# Mutations in a minibinder designed against a bacteriocin immunity protein

The target was a bacteriocin immunity protein from Companilactobacillus.

Target sequence: MNEVISSVNTLLGEFNSTFSDSAIEMEIKKKISKAYISINKLESTKEKYNEIPHALIPLDDFLMQAAVSKKYHFSPEQDRIIKEYKHAYSKSHSGSLGAVLNAAALFHP

Starting binder sequence: GSYKFTEEDKEFLLKVKERLKGIEASFGIDMVEQFLKKVESGSMSDDVIEAYMKIFRRADKELKKQ

Folding the sequences together gives this model.
């Protein structure tokens, strides 16, 4: 649980850092910040872990709308980061493999 | 919640995925695919299922305007 929370927090921070200061990018950064706050304001590891899917919904909604309305074109790096935080989130509720093990493999040079 | 994910919902999402492919929205395609995997495994709560279905319905409405 704690390793999944750490992975999601790291990926949200990395995602945030890929955006500049255009109006739409500022809105995306606000949604990232809100998701981060929703998870990390909770006291226990279990509460944070269970909040992840709910916290990501408003961010995912905005990202989907931006893409389908052609208001923003995500870079390949941004697409990869989005995929990775959803992968970490998906594994938190699959009951099979830990996302932390896969994240560690990706970051070993 | 009490949201029931149906075969009609699945057919709808497969169409949304095809439309997302038509505009090459790679993360949107992945979002639909990951959602289908999670909902079919039974590991997603009903309120999260309902929220994502709303996202996908809104996305499809926008896609059809093109």
């Amino acid at each position: 649980m704690n390793e999944v929370i750490s992975s999601v927090n790291t990926l949200l921070g990395e995602f945030n850092s890929t955006f500049s200061d255009s109006a739409i990018e500022m809105e995306i950064k606000k949604k990232i910040s809100k998701a981060y706050i929703s998870i990390n304001k909770l006291e226990s590891t279990k509460e944070k872990y269970n909040e992840i899917p709910h916290a990501l919904i408003p961010l995912d909604d905005f990202l989907m709308q931006a893409a389908v309305s052609k208001k923003y074109h995500f870079s390949p790096e941004q697409d990869r980061i989005i995929k990775e935080y959803k992968h970490a989130y998906s594994k938190s509720h699959s009951g099979s493999l830990g996302a932390v093990l896969n994240a560690a493999a990706l970051f070993h040079p | 919640g009490s949201y029931k994910f149906t075969e009609e919902d699945k057919e709808f999402l497969l169409k949304v995925k095809e439309r997302l492919k038509g505009i090459e929205a790679s993360f949107g395609i992945d979002m639909v695919e990951q959602f289908l995997k999670k909902v079919e495994s039974g590991s997603m709560s009903d309120d999260v299922i309902e929220a994502y279905m709303k996202i996908f319905r809104r996305a499809d409405k926008e896609l059809k305007k093109q």

All structures and binding effects described here were predicted by computation, and none was measured.

1. According to the prediction, the G28R, F56D and Q66M variant bound far worse than the starting design, which remained the reference. In binder helix 3, Phe56 had rested against target Met64, which Asp56 scarcely reached. Met66 lost the hydrogen bond from Gln66 to the backbone of target Val68, while Arg28 gained contact with target Met64 and Ala67. Replacing an aromatic ring with a charge beside methionine was a plausible cost, though no mutation was tested alone.

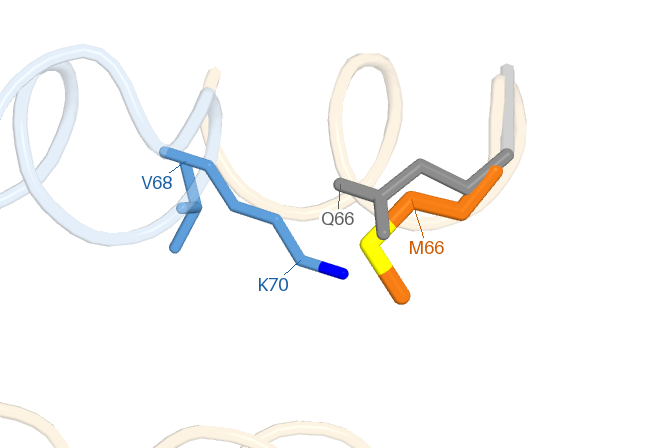
Q66M near target Val68 and Lys70, with the old side chain in gray, the new one in orange and target residues in blue. Dashes in these pictures mark polar contacts in a single prediction; the discussion ignores those that don't recur across predictions.

2. The binder bearing L20R, K38S and Q66K was predicted to underperform the reference by a wide margin. Arg20 in helix 1 still touched target Met64, but put a charge where leucine had offered hydrocarbon. Ser38 largely withdrew from target Ser90, and Lys66 lost the bond to target Val68. Any of these changes may have contributed.

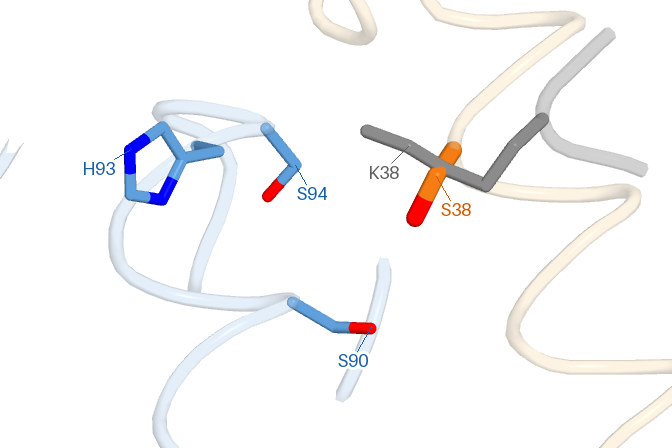
K38S with target Ser90, His93 and Ser94.

3. The K37E variant was expected to keep roughly the affinity of the reference and was not adopted. Neither side chain at this helix 2 position engaged the target steadily, which probably explained why a charge reversal was tolerated.

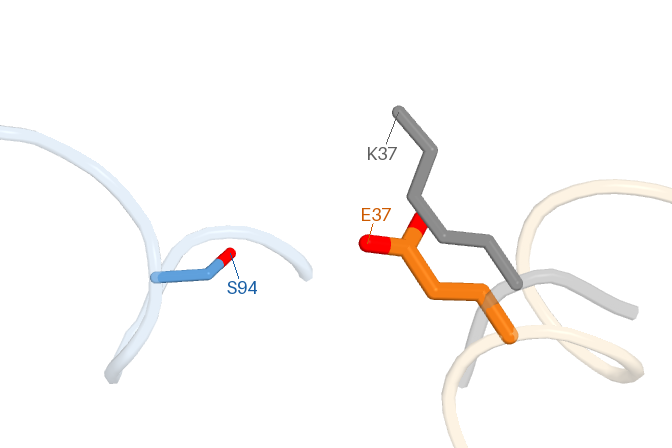
K37E with target Ser94.

4. This round evaluated D30A, I55F and A59G, and the result was modelled as a far looser binder than the reference. Binder Asp30 had lain against target Lys83, Ile55 against target Asp61 and Met64, and Ala59 against target Met64 and Val68. The variant could not be placed reliably, so its contacts were unknown. Lost charge pairing, crowding by phenylalanine and loosening of helix 3 by glycine were all possible causes.

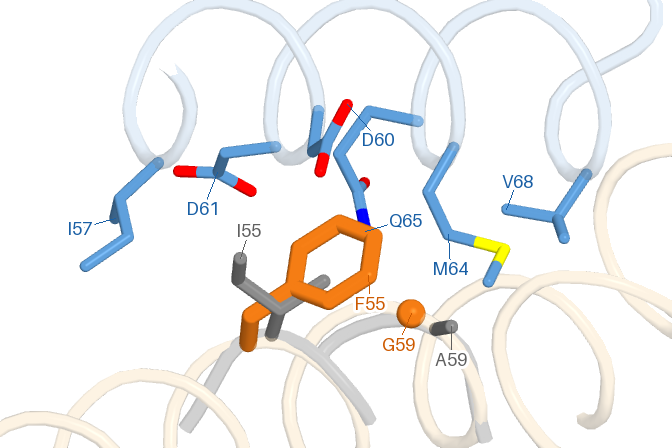
I55F and A59G laid onto the earlier design's pose, with target Ile57, Asp61, Met64 and Val68.

5. By the prediction, the A51S variant bound much as the reference did, and alanine was kept. Both small side chains sat against target Ile57 from helix 3, and the added hydroxyl found no hydrogen-bonding partner on the target.

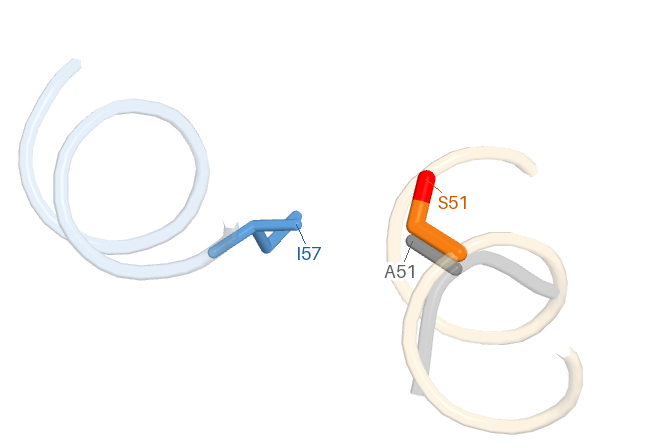
A51S with target Ile57.

6. The binder carrying S41A performed like the reference in the computation and did not replace it. This helix 2 position made no lasting target contact as either serine or alanine.

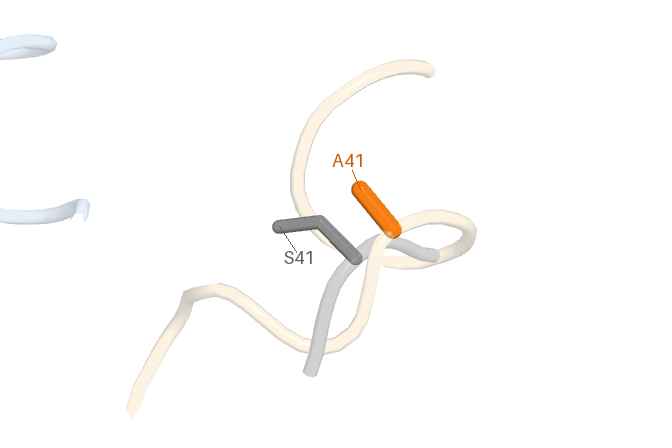
S41A, with no target residue near enough to be drawn.

7. The I29V variant was predicted to gain affinity and became the reference. Neither residue at this helix 2 position held a target contact, but the neighbours changed partners. Binder Ser26 moved its hydrogen bond from target Asp79 to Lys83, and binder Phe27 now met target Asp79 through both packing and a backbone hydrogen bond. The smaller side chain may have acted indirectly, letting the start of the helix settle differently.

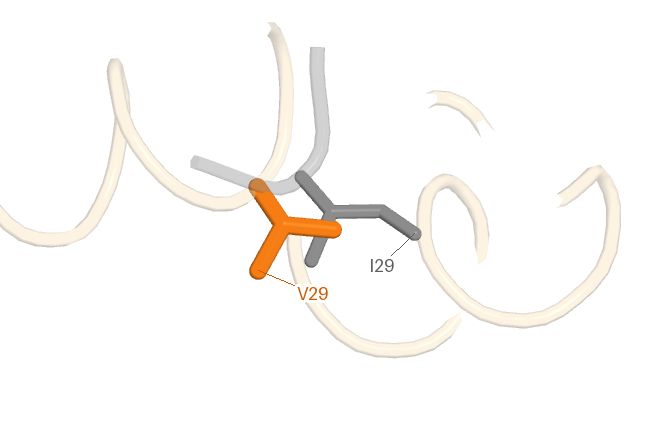
I29V, with no target residue close enough to appear.

8. Under evaluation next were A25L, S41A and S43A, which gave a tighter predicted binder than the reference, and all three were carried forward. In a binder loop, Leu25 reached target Ala67, where alanine had made no steady contact, although binder Phe27 lost touch with target Met64. Positions 41 and 43 stayed out of the interface. The new nonpolar contact was the likeliest benefit, since S41A had been neutral alone, but A25L was not isolated.

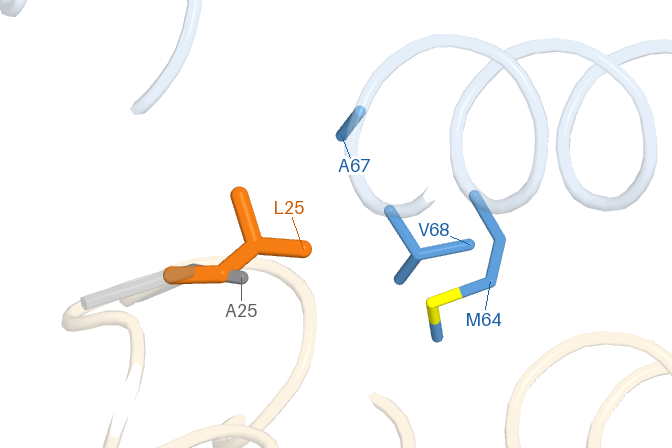
A25L with target Met64, Ala67 and Val68.

9. According to the prediction, the G28F, R58T and A59Y variant bound worse than the reference. Phe28 reached target Met64 and Val68, and Tyr59 hydrogen-bonded to target Asp61, while Thr58 gave up arginine's salt bridge to that residue. Binder Leu20 and Ile23 also lost their respective contacts with target Met64 and Val68. The new rings may have displaced helix 1 from a patch it already covered.

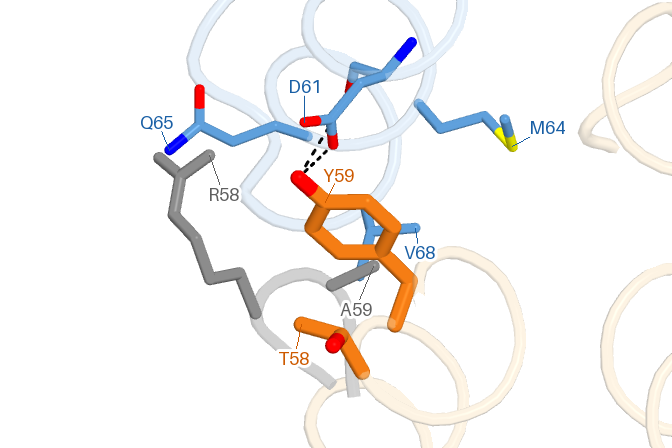
A59Y and R58T with target Asp61, Met64, Gln65 and Val68.

10. The binder bearing F27Y, K37E and E62S underperformed the reference in the model. Phe27 in helix 2 had nestled among target Leu63, Ala67, Phe74, Asp79 and Ile82. Tyr27 kept most of these and hydrogen-bonded to the backbone of target Leu63, but lost Ala67. Ser62 traded contact with target Ser69 for a hydrogen bond to target Gln65. As K37E had been neutral alone, suspicion fell on the hydroxyl in a largely nonpolar pocket or the shortened residue 62.

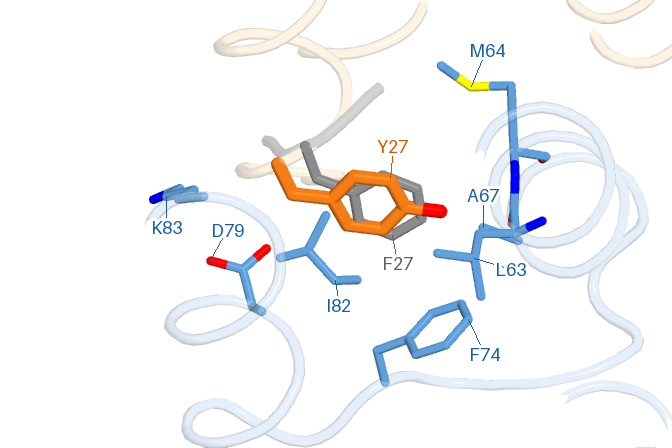
F27Y with target Leu63, Ala67, Phe74, Asp79 and Ile82.

11. The F27K variant was expected to lose a great deal of affinity relative to the reference. Lys27 held on to target Asp79 but abandoned Leu63, Ala67, Phe74 and Ile82, and binder helix 1 lost its contacts too. This single mutation suggested that a polar bond at the rim could not substitute for filling the hydrophobic pocket.

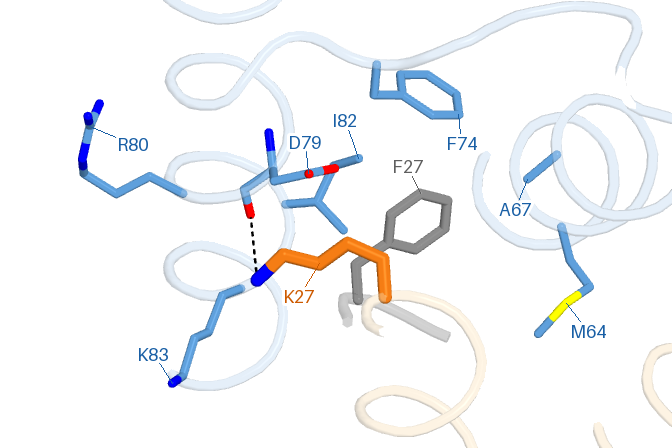
F27K with target Ala67, Phe74, Asp79 and Ile82.

12. The mutation evaluated here was V48A, and the resulting binder was computed to be about as tight as the reference, which stood. Val48 in helix 3 had touched target Pro53, His54 and Ile57, whereas alanine only grazed Ile57. The hydrogen bond from binder Asp47 to target His54 also vanished, so this end of the interface appeared to contribute little.

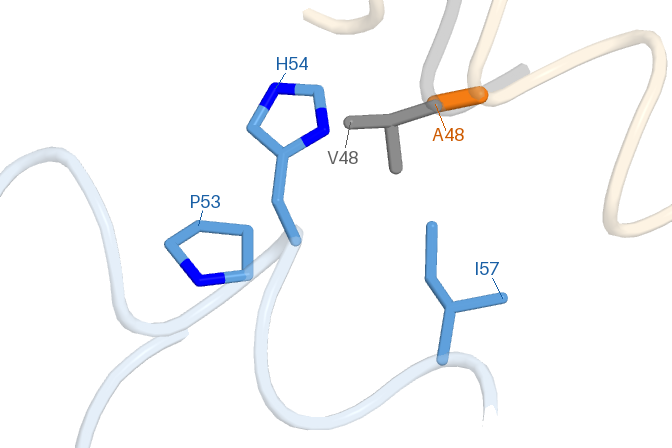
V48A with target Pro53, His54 and Ile57.

13. In the prediction, the Q34I, K38E and A51G variant bound about as well as the reference and was set aside. Ile34 kept contact with target His87 and added Lys86. Glu38 left target Tyr89 but hydrogen-bonded to target Ser90, and Gly51 hardly reached target Ile57. These positions seemed permissive, although gains and losses might have cancelled.

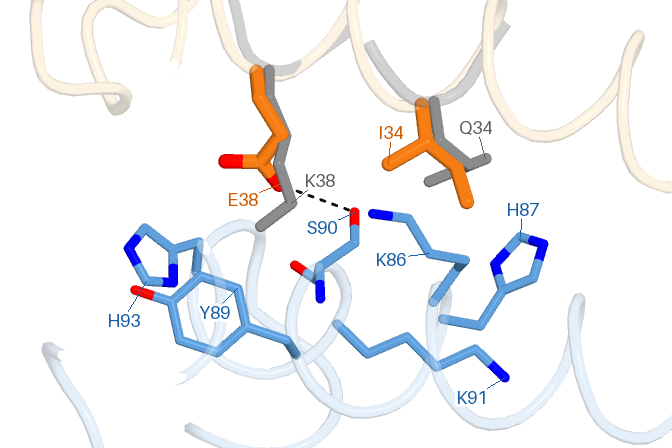
K38E and Q34I with target Lys86, His87, Tyr89 and Ser90.

14. The binder with F27L, D30Q and R58K was predicted to underperform the reference. Leu27 retained target Leu63, Phe74 and Ile82 but lost Ala67 and Asp79. Gln30 stayed beside target Lys83 without a complementary charge and lost target His87, while Lys58 preserved the salt bridge to target Asp61. A less fully occupied pocket and weaker polar pairing were both plausible explanations.

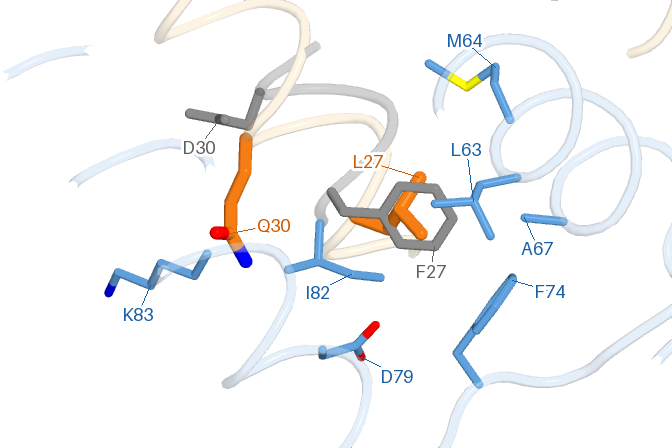
F27L and D30Q with target Leu63, Ala67, Phe74, Ile82 and Lys83.

15. The K38R variant was expected to retain about the affinity of the reference, so lysine stayed. Arg38 in helix 2 lay against target Tyr89 and Ser90 as lysine had, and added a hydrogen bond to Tyr89. That bond brought no evident benefit, perhaps because water competed for the same groups.

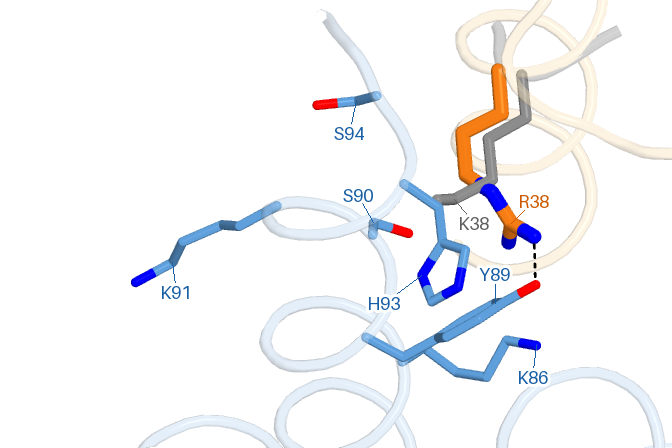
K38R with target Lys86, Tyr89 and Ser90.

16. This round examined L25Y, D47N and I55R, and the result was a far looser predicted binder than the reference. Leu25 had contacted target Ala67, Asp47 had bonded to target His54, and Ile55 had leaned on target Asp61 and Met64. No dependable arrangement of the new complex emerged to explain the loss. As in round 4, a larger residue had replaced Ile55, which suggested limited room there without proving it.

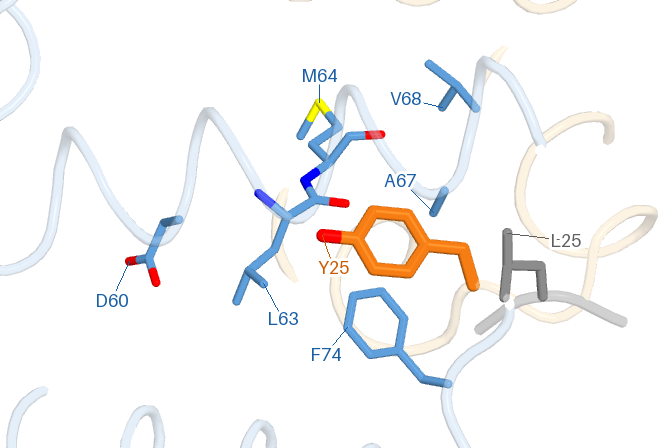
L25Y with target Leu63, Met64, Ala67 and Val68.

17. According to the prediction, the R58V variant bound much like the reference and was not adopted. Val58 in helix 3 still touched target Gln65, but lost the backbone hydrogen bond to it and the salt bridge to target Asp61. The salt bridge thus appeared dispensable, making the two added rings the likelier cause of the decline in round 9.

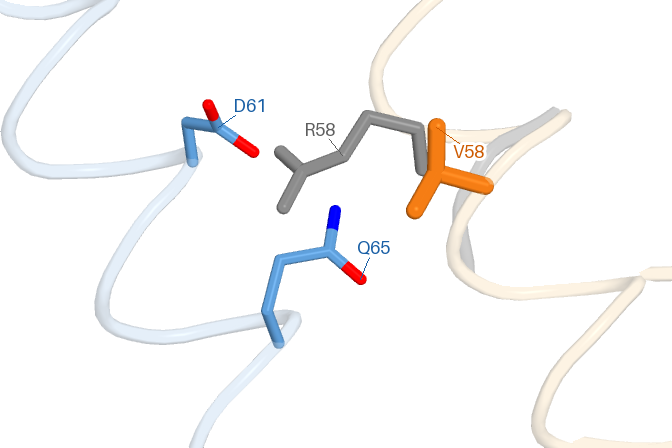
R58V with target Asp61 and Gln65.

The best design was that of round 8, which carried A25L, I29V, S41A and S43A. It was predicted to bind far better than the starting design, with a confidently modelled interface.

Final binder sequence: GSYKFTEEDKEFLLKVKERLKGIELSFGVDMVEQFLKKVEAGAMSDDVIEAYMKIFRRADKELKKQ

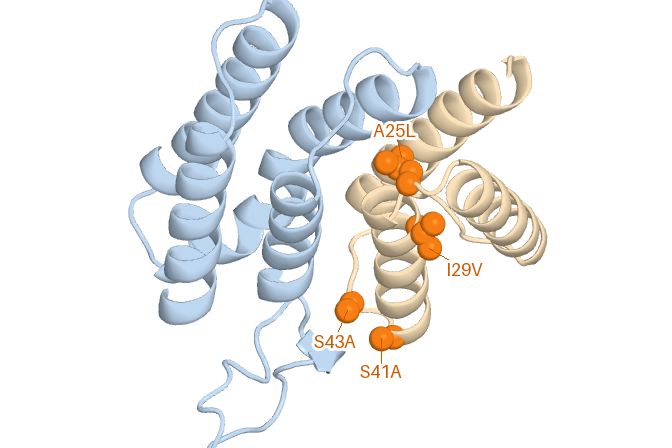
The whole final complex, with the target in pale blue, the binder in pale orange and side chains that differ from the start as orange spheres.

The predictions favored close nonpolar coverage of two adjoining parts of the target. The pocket of target Leu63, Ala67, Phe74 and Ile82 was best served by binder Phe27, with Leu25 at its edge and Val29 nearby. The patch at target Met64 and Val68 was covered by binder Leu20, Ile23, Met31, Ile55, Phe56, Ala59 and Leu63, although these were changed only in combination or not at all. Around both, the best design kept polar contacts from binder Ser26, Asp30, Tyr52 and Gln66, whose separate contributions were not established.

Binder positions 34, 37, 38, 48, 51 and 58 tolerated change, and extra hydrogen bonds did not reliably improve predicted binding. The predictions argued most directly against lysine at position 27. With less certainty, they also disfavored tyrosine or leucine there, charges at positions 20, 55 and 56, and bulky additions at positions 28, 55 and 59 around target Met64.